Side-chain swaps in a minibinder against an Asp23/Gls24 family protein

The starting design is an 89-residue minibinder that lays a helix and a strand against its target, an Asp23/Gls24 family envelope stress response protein from Mycoplasmatota. All structures and outcomes here are computed predictions, and none has been checked by experiment.

Starting design: GIKKLKRLGKRLEKKMKKVLEILEAGDEKLLKELEKEVEEFHDTFTEIALEAFKNGYKVLLPPDESIKPKKVAGKEYDMGFKIFLIPNN

Target: MNWINVSYNSNQTYIVQESALLNAIELVISSAKNVIKSSVPKLEIDPDHSNLNILIEIKLKNITKEHDPYSIVKDLTFDIEESVRALIDKKPKNVQVILLDIY

The binder's first strand pairs with a target strand, with backbone hydrogen bonds from V59 to target L99 and from L61 to target V97. On the binder's second helix, F41, H42, F45 and T46 cover the target's D68, P69 and Y70, while E39 and D43 form salt bridges with target K65. Further along that helix, F53 rests on the target stretch from L99 to I102. Every swap below is in the binder, and each mutant is made from the best design so far and compared with it.

The first mutant has A to M at position 49 and F to Y at position 53. Basically, the pair pushes predicted binding neither up nor down. Methionine leans on target L99 and I102, which alanine only grazed, and tyrosine keeps the old ring's contacts while adding a hydrogen bond to the backbone of target L99. The extra contact brings no clear benefit, so the starting design stays.

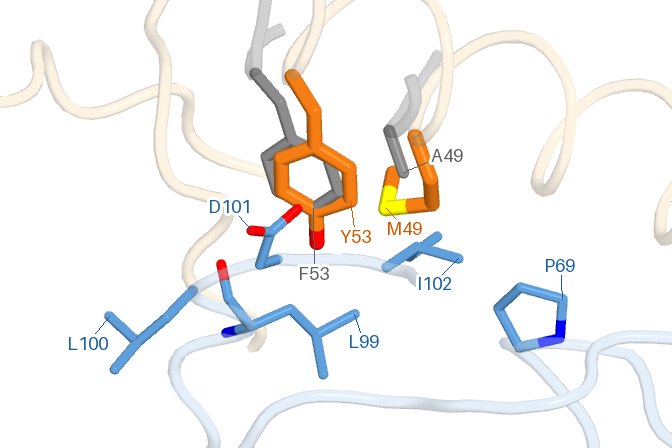
F to Y at position 53 and A to M at position 49 near target P69 and L99 to I102, with old side chains gray, new ones orange and target residues blue. Throughout, dashed lines are the polar contacts of just the one model drawn; the text goes by what most predictions agree on, which may be fewer bonds.

After H to N at position 42, the binder is predicted to hold on to the target about as tightly as the best design so far does. Histidine hydrogen-bonds to target D68 and S71 and touches target Y70, whereas the smaller asparagine engages only D68. That polar link may be enough here. The swap is not kept.

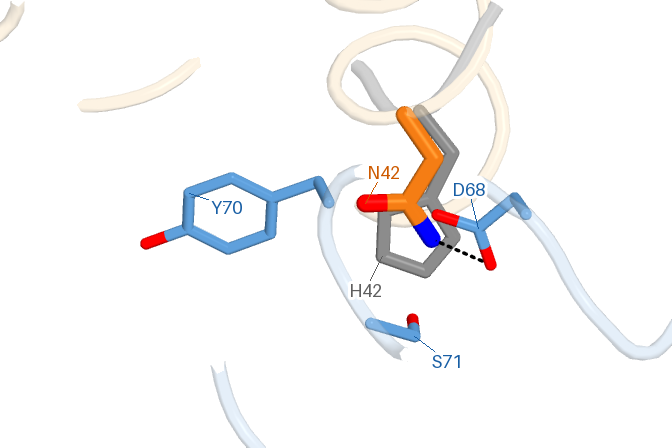
H to N at position 42, beside target D68, Y70 and S71.

The binder is altered by F to Y at position 53 and L to P at position 60. Its predicted grip is thereby loosened greatly, and both swaps are dropped. No reliable bound arrangement emerges, so the new contacts are unknown. Tyrosine was tolerated in the first mutant, which casts suspicion on proline. L60 lies against target Q96 in the middle of the pairing strand, and proline's constrained backbone could distort that strand.

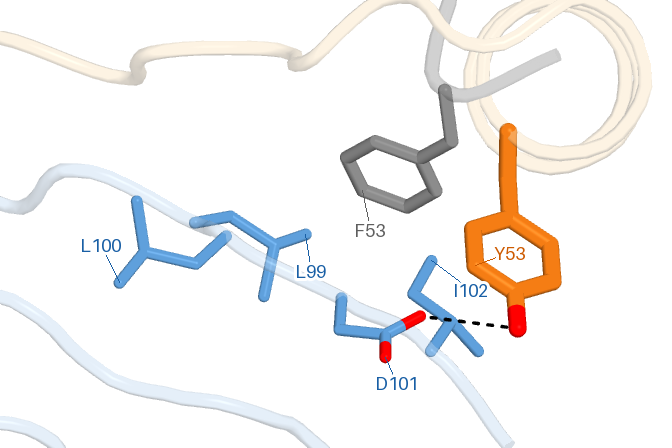
F to Y at position 53, with target L99, L100, D101 and I102.

Relative to the best design so far, E to W at position 39 makes the modelled interaction neither stronger nor weaker. The salt bridge to target K65 gives way to a ring lying against that lysine, and binder H42 settles against target S71. Packing seems to compensate for the lost charge pair. Glutamate stays.

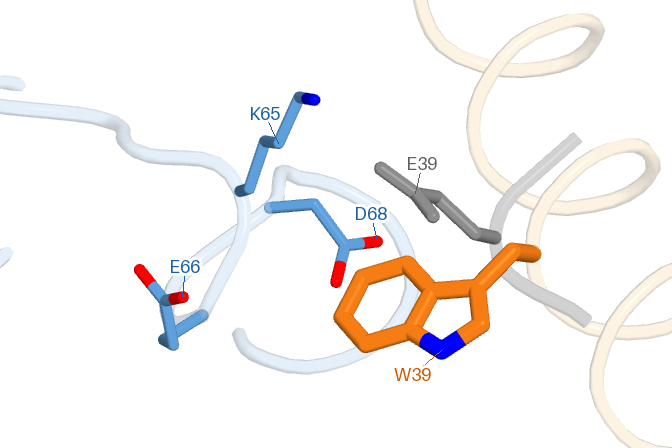
E to W at position 39, near target K65, E66 and D68.

Provided F to M at position 45 and D to Y at position 64 are present, the binder's hold is expected to loosen sharply. F45 sits on target P69 and Y70, while the loop residue D64 only brushes target K91. The mutant cannot be placed on the target with confidence. Losing a flat ring from the helix could be responsible, as could replacing a small acid with a bulky ring, and neither swap is kept.

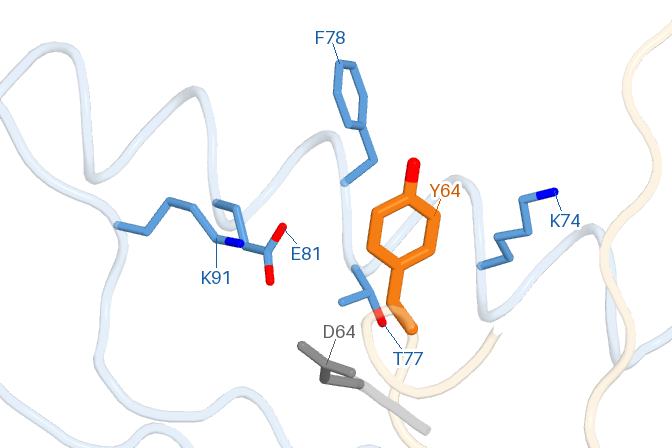
D to Y at position 64, among target K74, T77, F78, E81 and K91.

If E to Y at position 39 and F to D at position 41 are introduced, the predicted verdict for binding is severe impairment. There is no trustworthy complex to inspect. Since position 39 accepted tryptophan, the likelier cause is aspartate, which puts a charge where F41 offered a nonpolar face to target Y70. The starting design remains in place.

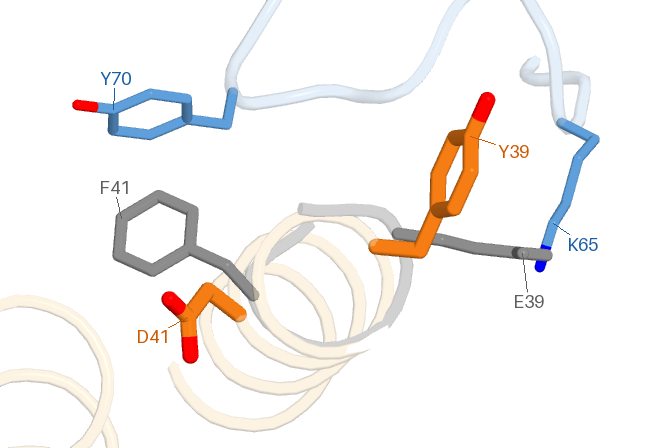
E to Y at position 39 and F to D at position 41, with target K65 and Y70.

The next mutant changes the first strand, with L to W at position 61 and P to T at position 63. Basically, this pushes predicted binding downward. Tryptophan keeps leucine's links to target V73 and V97 and also reaches Y70. Where proline rested on target N94, threonine hydrogen-bonds to N94 and V95 and touches T77. These richer contacts do not explain the loss, and the pair is discarded.

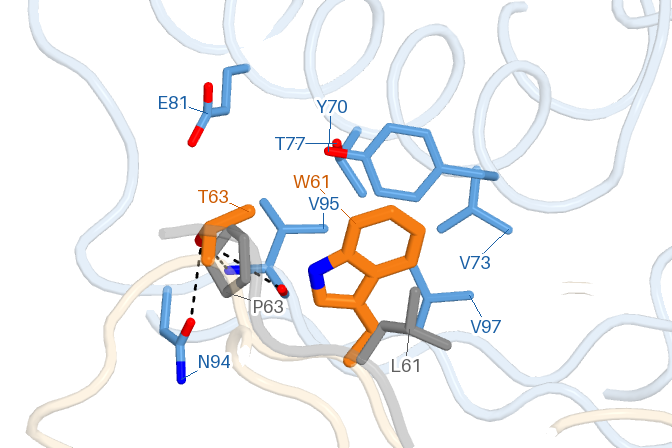
P to T at position 63 and L to W at position 61, with target Y70, V73, T77, N94, V95 and V97.

After E to D at position 39 and E to D at position 65, the binder is predicted to hold on more tightly than the best design so far does. The shorter D39 scarcely reaches target K65. In the loop, however, D65 forms a salt bridge with target K91, where E65 had no lasting partner, and binder D64 comes up against target K74. The loop's gains plausibly outweigh the helix's loss. Both swaps are carried forward.

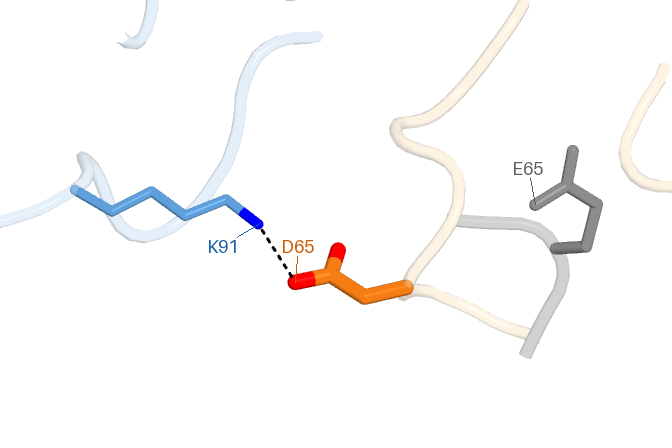
E to D at position 65 near target K91, with the old binder laid onto the new pose.

The binder is next altered by D to E at position 64 and F to I at position 81. Its computed grip is thereby loosened. D64 had a salt bridge with target K74 and F81 lightly touched target Y70, but neither replacement keeps a steady contact. The bridge from binder D65 to target K91 also disappears. The loop may be sensitive to the length of its acids, though isoleucine could share the blame. Neither swap is kept.

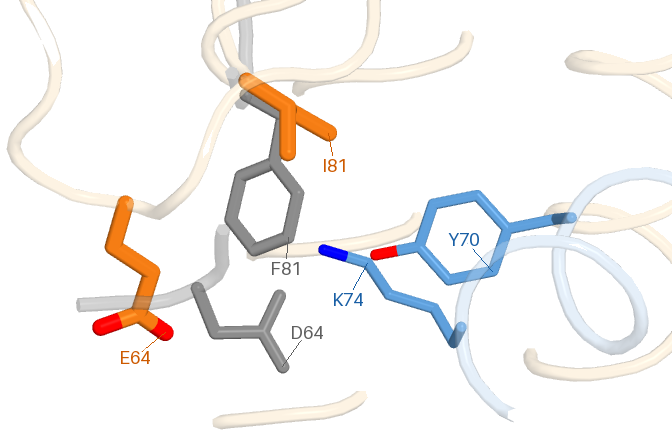
D to E at position 64 and F to I at position 81, with target Y70 and K74.

Relative to the best design so far, H to Y at position 42 with L to N at position 61 makes the predicted interaction much weaker. Tyrosine still lies against target D68 and Y70 but lacks histidine's hydrogen bond to D68. Asparagine preserves the strand pairing, yet loses target Y70 and sets a polar amide against the nonpolar target V73, which is probably costly. Binder P62 and D64 also lose contacts with target K74. The mutant is set aside.

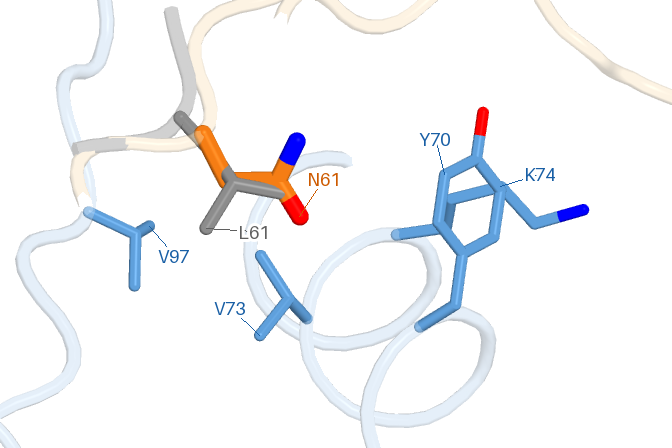
L to N at position 61, with target Y70, V73, K74 and V97.

Provided F to L at position 41 and V to F at position 72 are present, the binder's hold is expected to stay much the same. Leucine takes over the contact with target Y70, suggesting that position 41 can manage with a nonpolar side chain that has no ring. F72 gives up valine's contact with target L55 at no evident net cost. Neither swap is adopted.

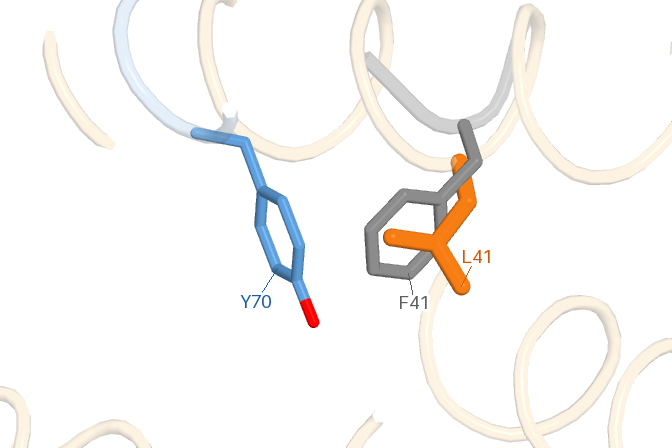
F to L at position 41, beside target Y70.

If D to E at position 39 and P to T at position 62 are introduced, the computed verdict is improvement. The longer glutamate restores the salt bridge to target K65. Threonine stays against target Q96 and hydrogen-bonds to it, while proline's backbone bond to target K74 is lost. That lysine now pairs with binder D78 and no longer lies against binder D64. Either swap, or the rearrangement, could account for the gain, and both swaps go forward.

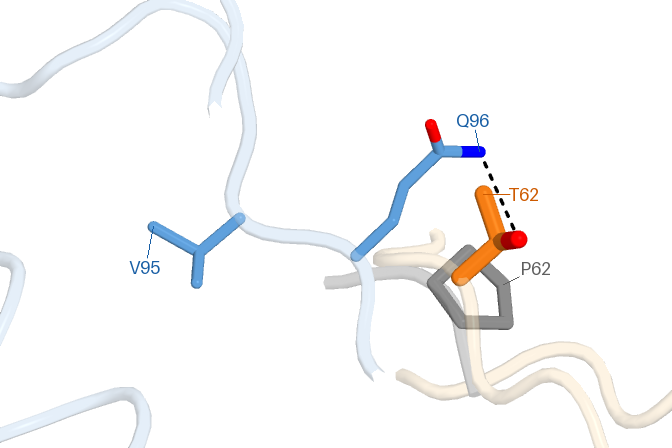
P to T at position 62, with target V95 and Q96.

Basically, P to M at position 63 leaves predicted binding where it is. Methionine keeps proline's contacts with target N94 and V95, extends to target E81 and adds a backbone hydrogen bond to N94. The cost of ordering a flexible residue may cancel these additions, and proline stays.

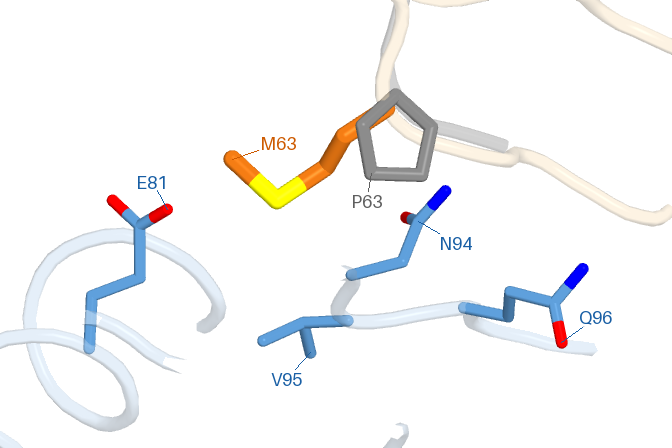
P to M at position 63, with target E81, N94, V95 and Q96.

After E to D at position 39 and H to F at position 42, the modelled binder holds on about as tightly as the best design so far does. Aspartate again falls short of a salt bridge with target K65. Phenylalanine covers target D68 and Y70 without histidine's hydrogen bond, and the backbone of binder M79 gains a bond to target Y70. Neither lost polar link appears essential. The swaps are not retained.

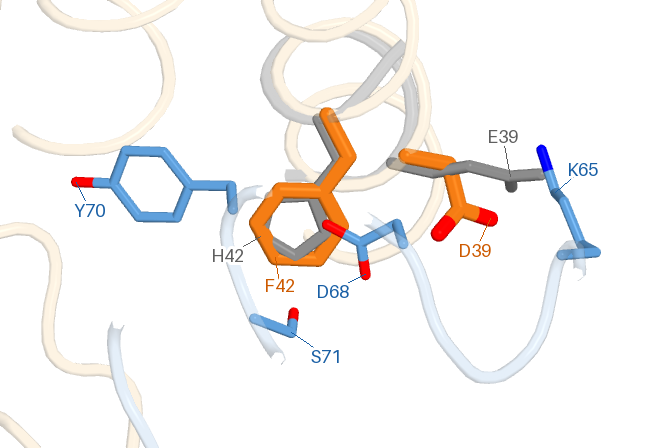
H to F at position 42 and E to D at position 39, with target K65, D68, Y70 and S71.

The binder is altered by F to L at position 81, in its fourth strand. Its predicted grip is thereby tightened. Phenylalanine by this stage lies against target Y70, V73, K74 and T77. Leucine lets go of T77, keeps the others and makes a backbone hydrogen bond to Y70. Binder P63 now meets target T77, while binder T62 loses its hydrogen bond to target Q96. The smaller side chain may let the backbone seat better against the target helix. This swap is carried forward.

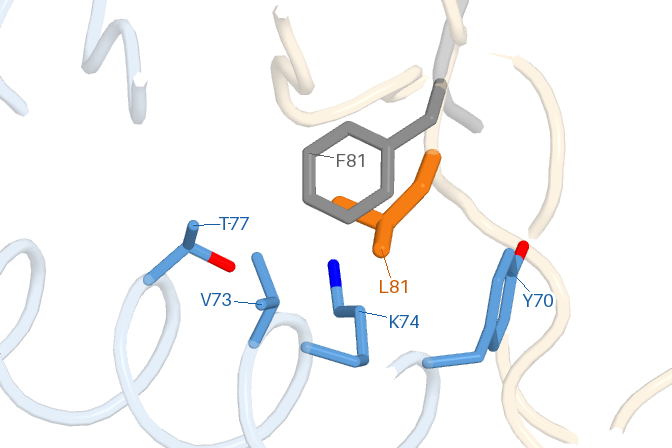
F to L at position 81, with target Y70, V73, K74 and T77.

Relative to the best design so far, E to I at position 39 with D to G at position 78 makes the computed interaction weaker. Isoleucine loses the salt bridge to target K65, and glycine trades the one to target K74 for a backbone hydrogen bond. Backbone bonds from binder M79 and G80 to target Y70 and K74 vanish too. Given the earlier tolerance at position 39, the loop swap is the likelier cause. Both are dropped.

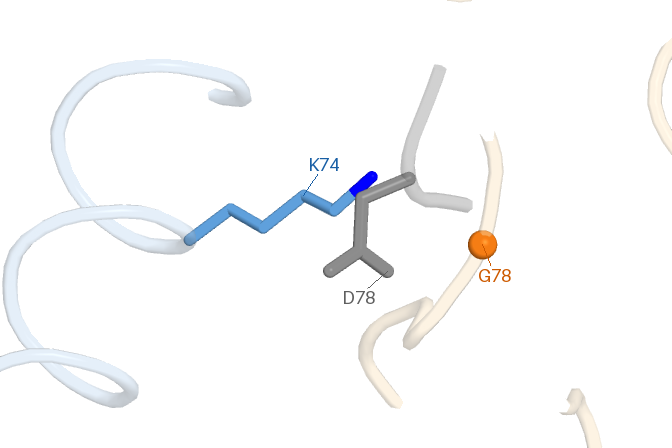
D to G at position 78, beside target K74.

Provided R to K at position 7 is the only swap, the binder's hold is expected to remain about as it is. This position is in the first helix, where neither residue makes lasting contact with the target, and the positive charge is conserved. Arginine stays.

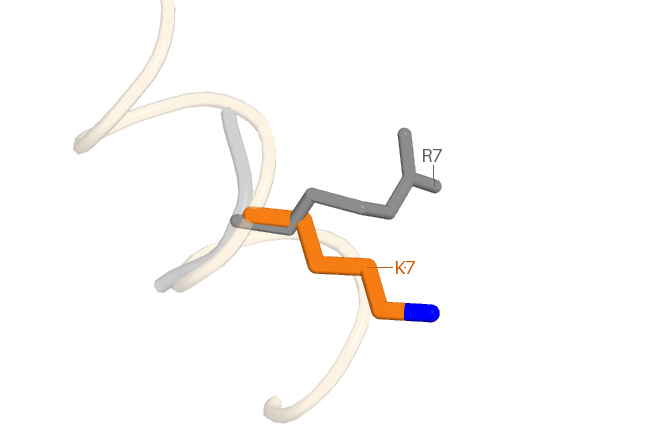
R to K at position 7, with no target residue close enough to be drawn.

If H to N at position 42 and L to W at position 81 are introduced, the predicted verdict is impairment. Asparagine again engages only target D68. Tryptophan reaches target T77 but gives up leucine's contact with V73 and its backbone bond to Y70. Asparagine alone made little difference in the starting design, so the bulky ring is the more probable cause. Neither swap is kept.

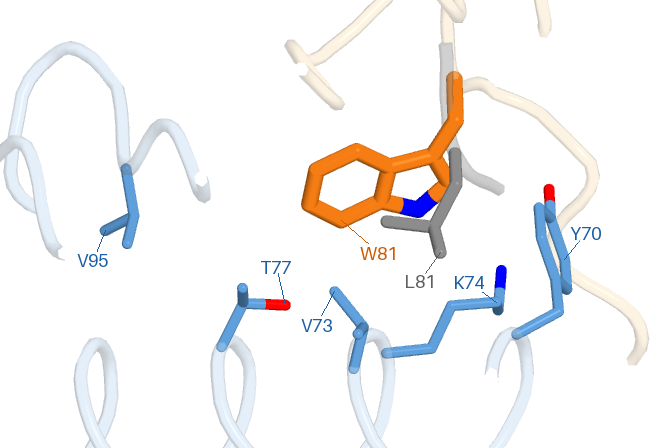
L to W at position 81, with target Y70, V73, K74, T77 and V95.

The best design overall carries P to T at position 62, E to D at position 65 and F to L at position 81, with position 39 back at its original glutamate. It is predicted to bind far better than the start, and its interface is modelled with confidence.

Final design: GIKKLKRLGKRLEKKMKKVLEILEAGDEKLLKELEKEVEEFHDTFTEIALEAFKNGYKVLLTPDDSIKPKKVAGKEYDMGLKIFLIPNN

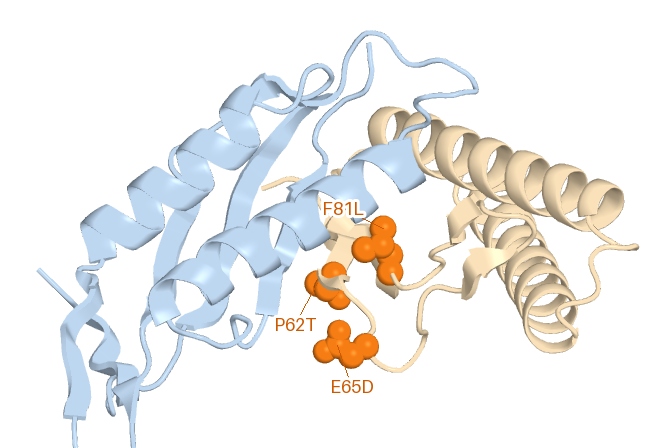
The whole final complex, with the target pale blue, the binder pale orange and the side chains that differ from the start as orange spheres.

Against this target, the predictions favor a binder strand that pairs with target V97 and L99 through positions 61 and 59, together with nonpolar cover for target P69, Y70 and V73. On the binder, that means phenylalanine or leucine at 41, phenylalanine at 45, and medium-sized leucines at 61 and 81, with the evidence cleanest at 81. An aromatic ring at binder position 53 covers target L99 to I102. Around this core, the favored design has threonine at 62 and offers acids to the target's lysines: E39 and D43 to target K65, D65 to target K91, and D78 to target K74. Binder positions 39 and 42 accept some variety.

The predictions disfavor binders with proline at 60, a charge at 41, asparagine or tryptophan at 61, isoleucine or tryptophan at 81, methionine at 45, a larger residue than aspartate at 64, or glycine at 78. Each of these came with a second swap, so the individual warnings are inferences. Added contacts alone often bring no predicted gain, and side chains that match the size and polarity of their site appear to matter more.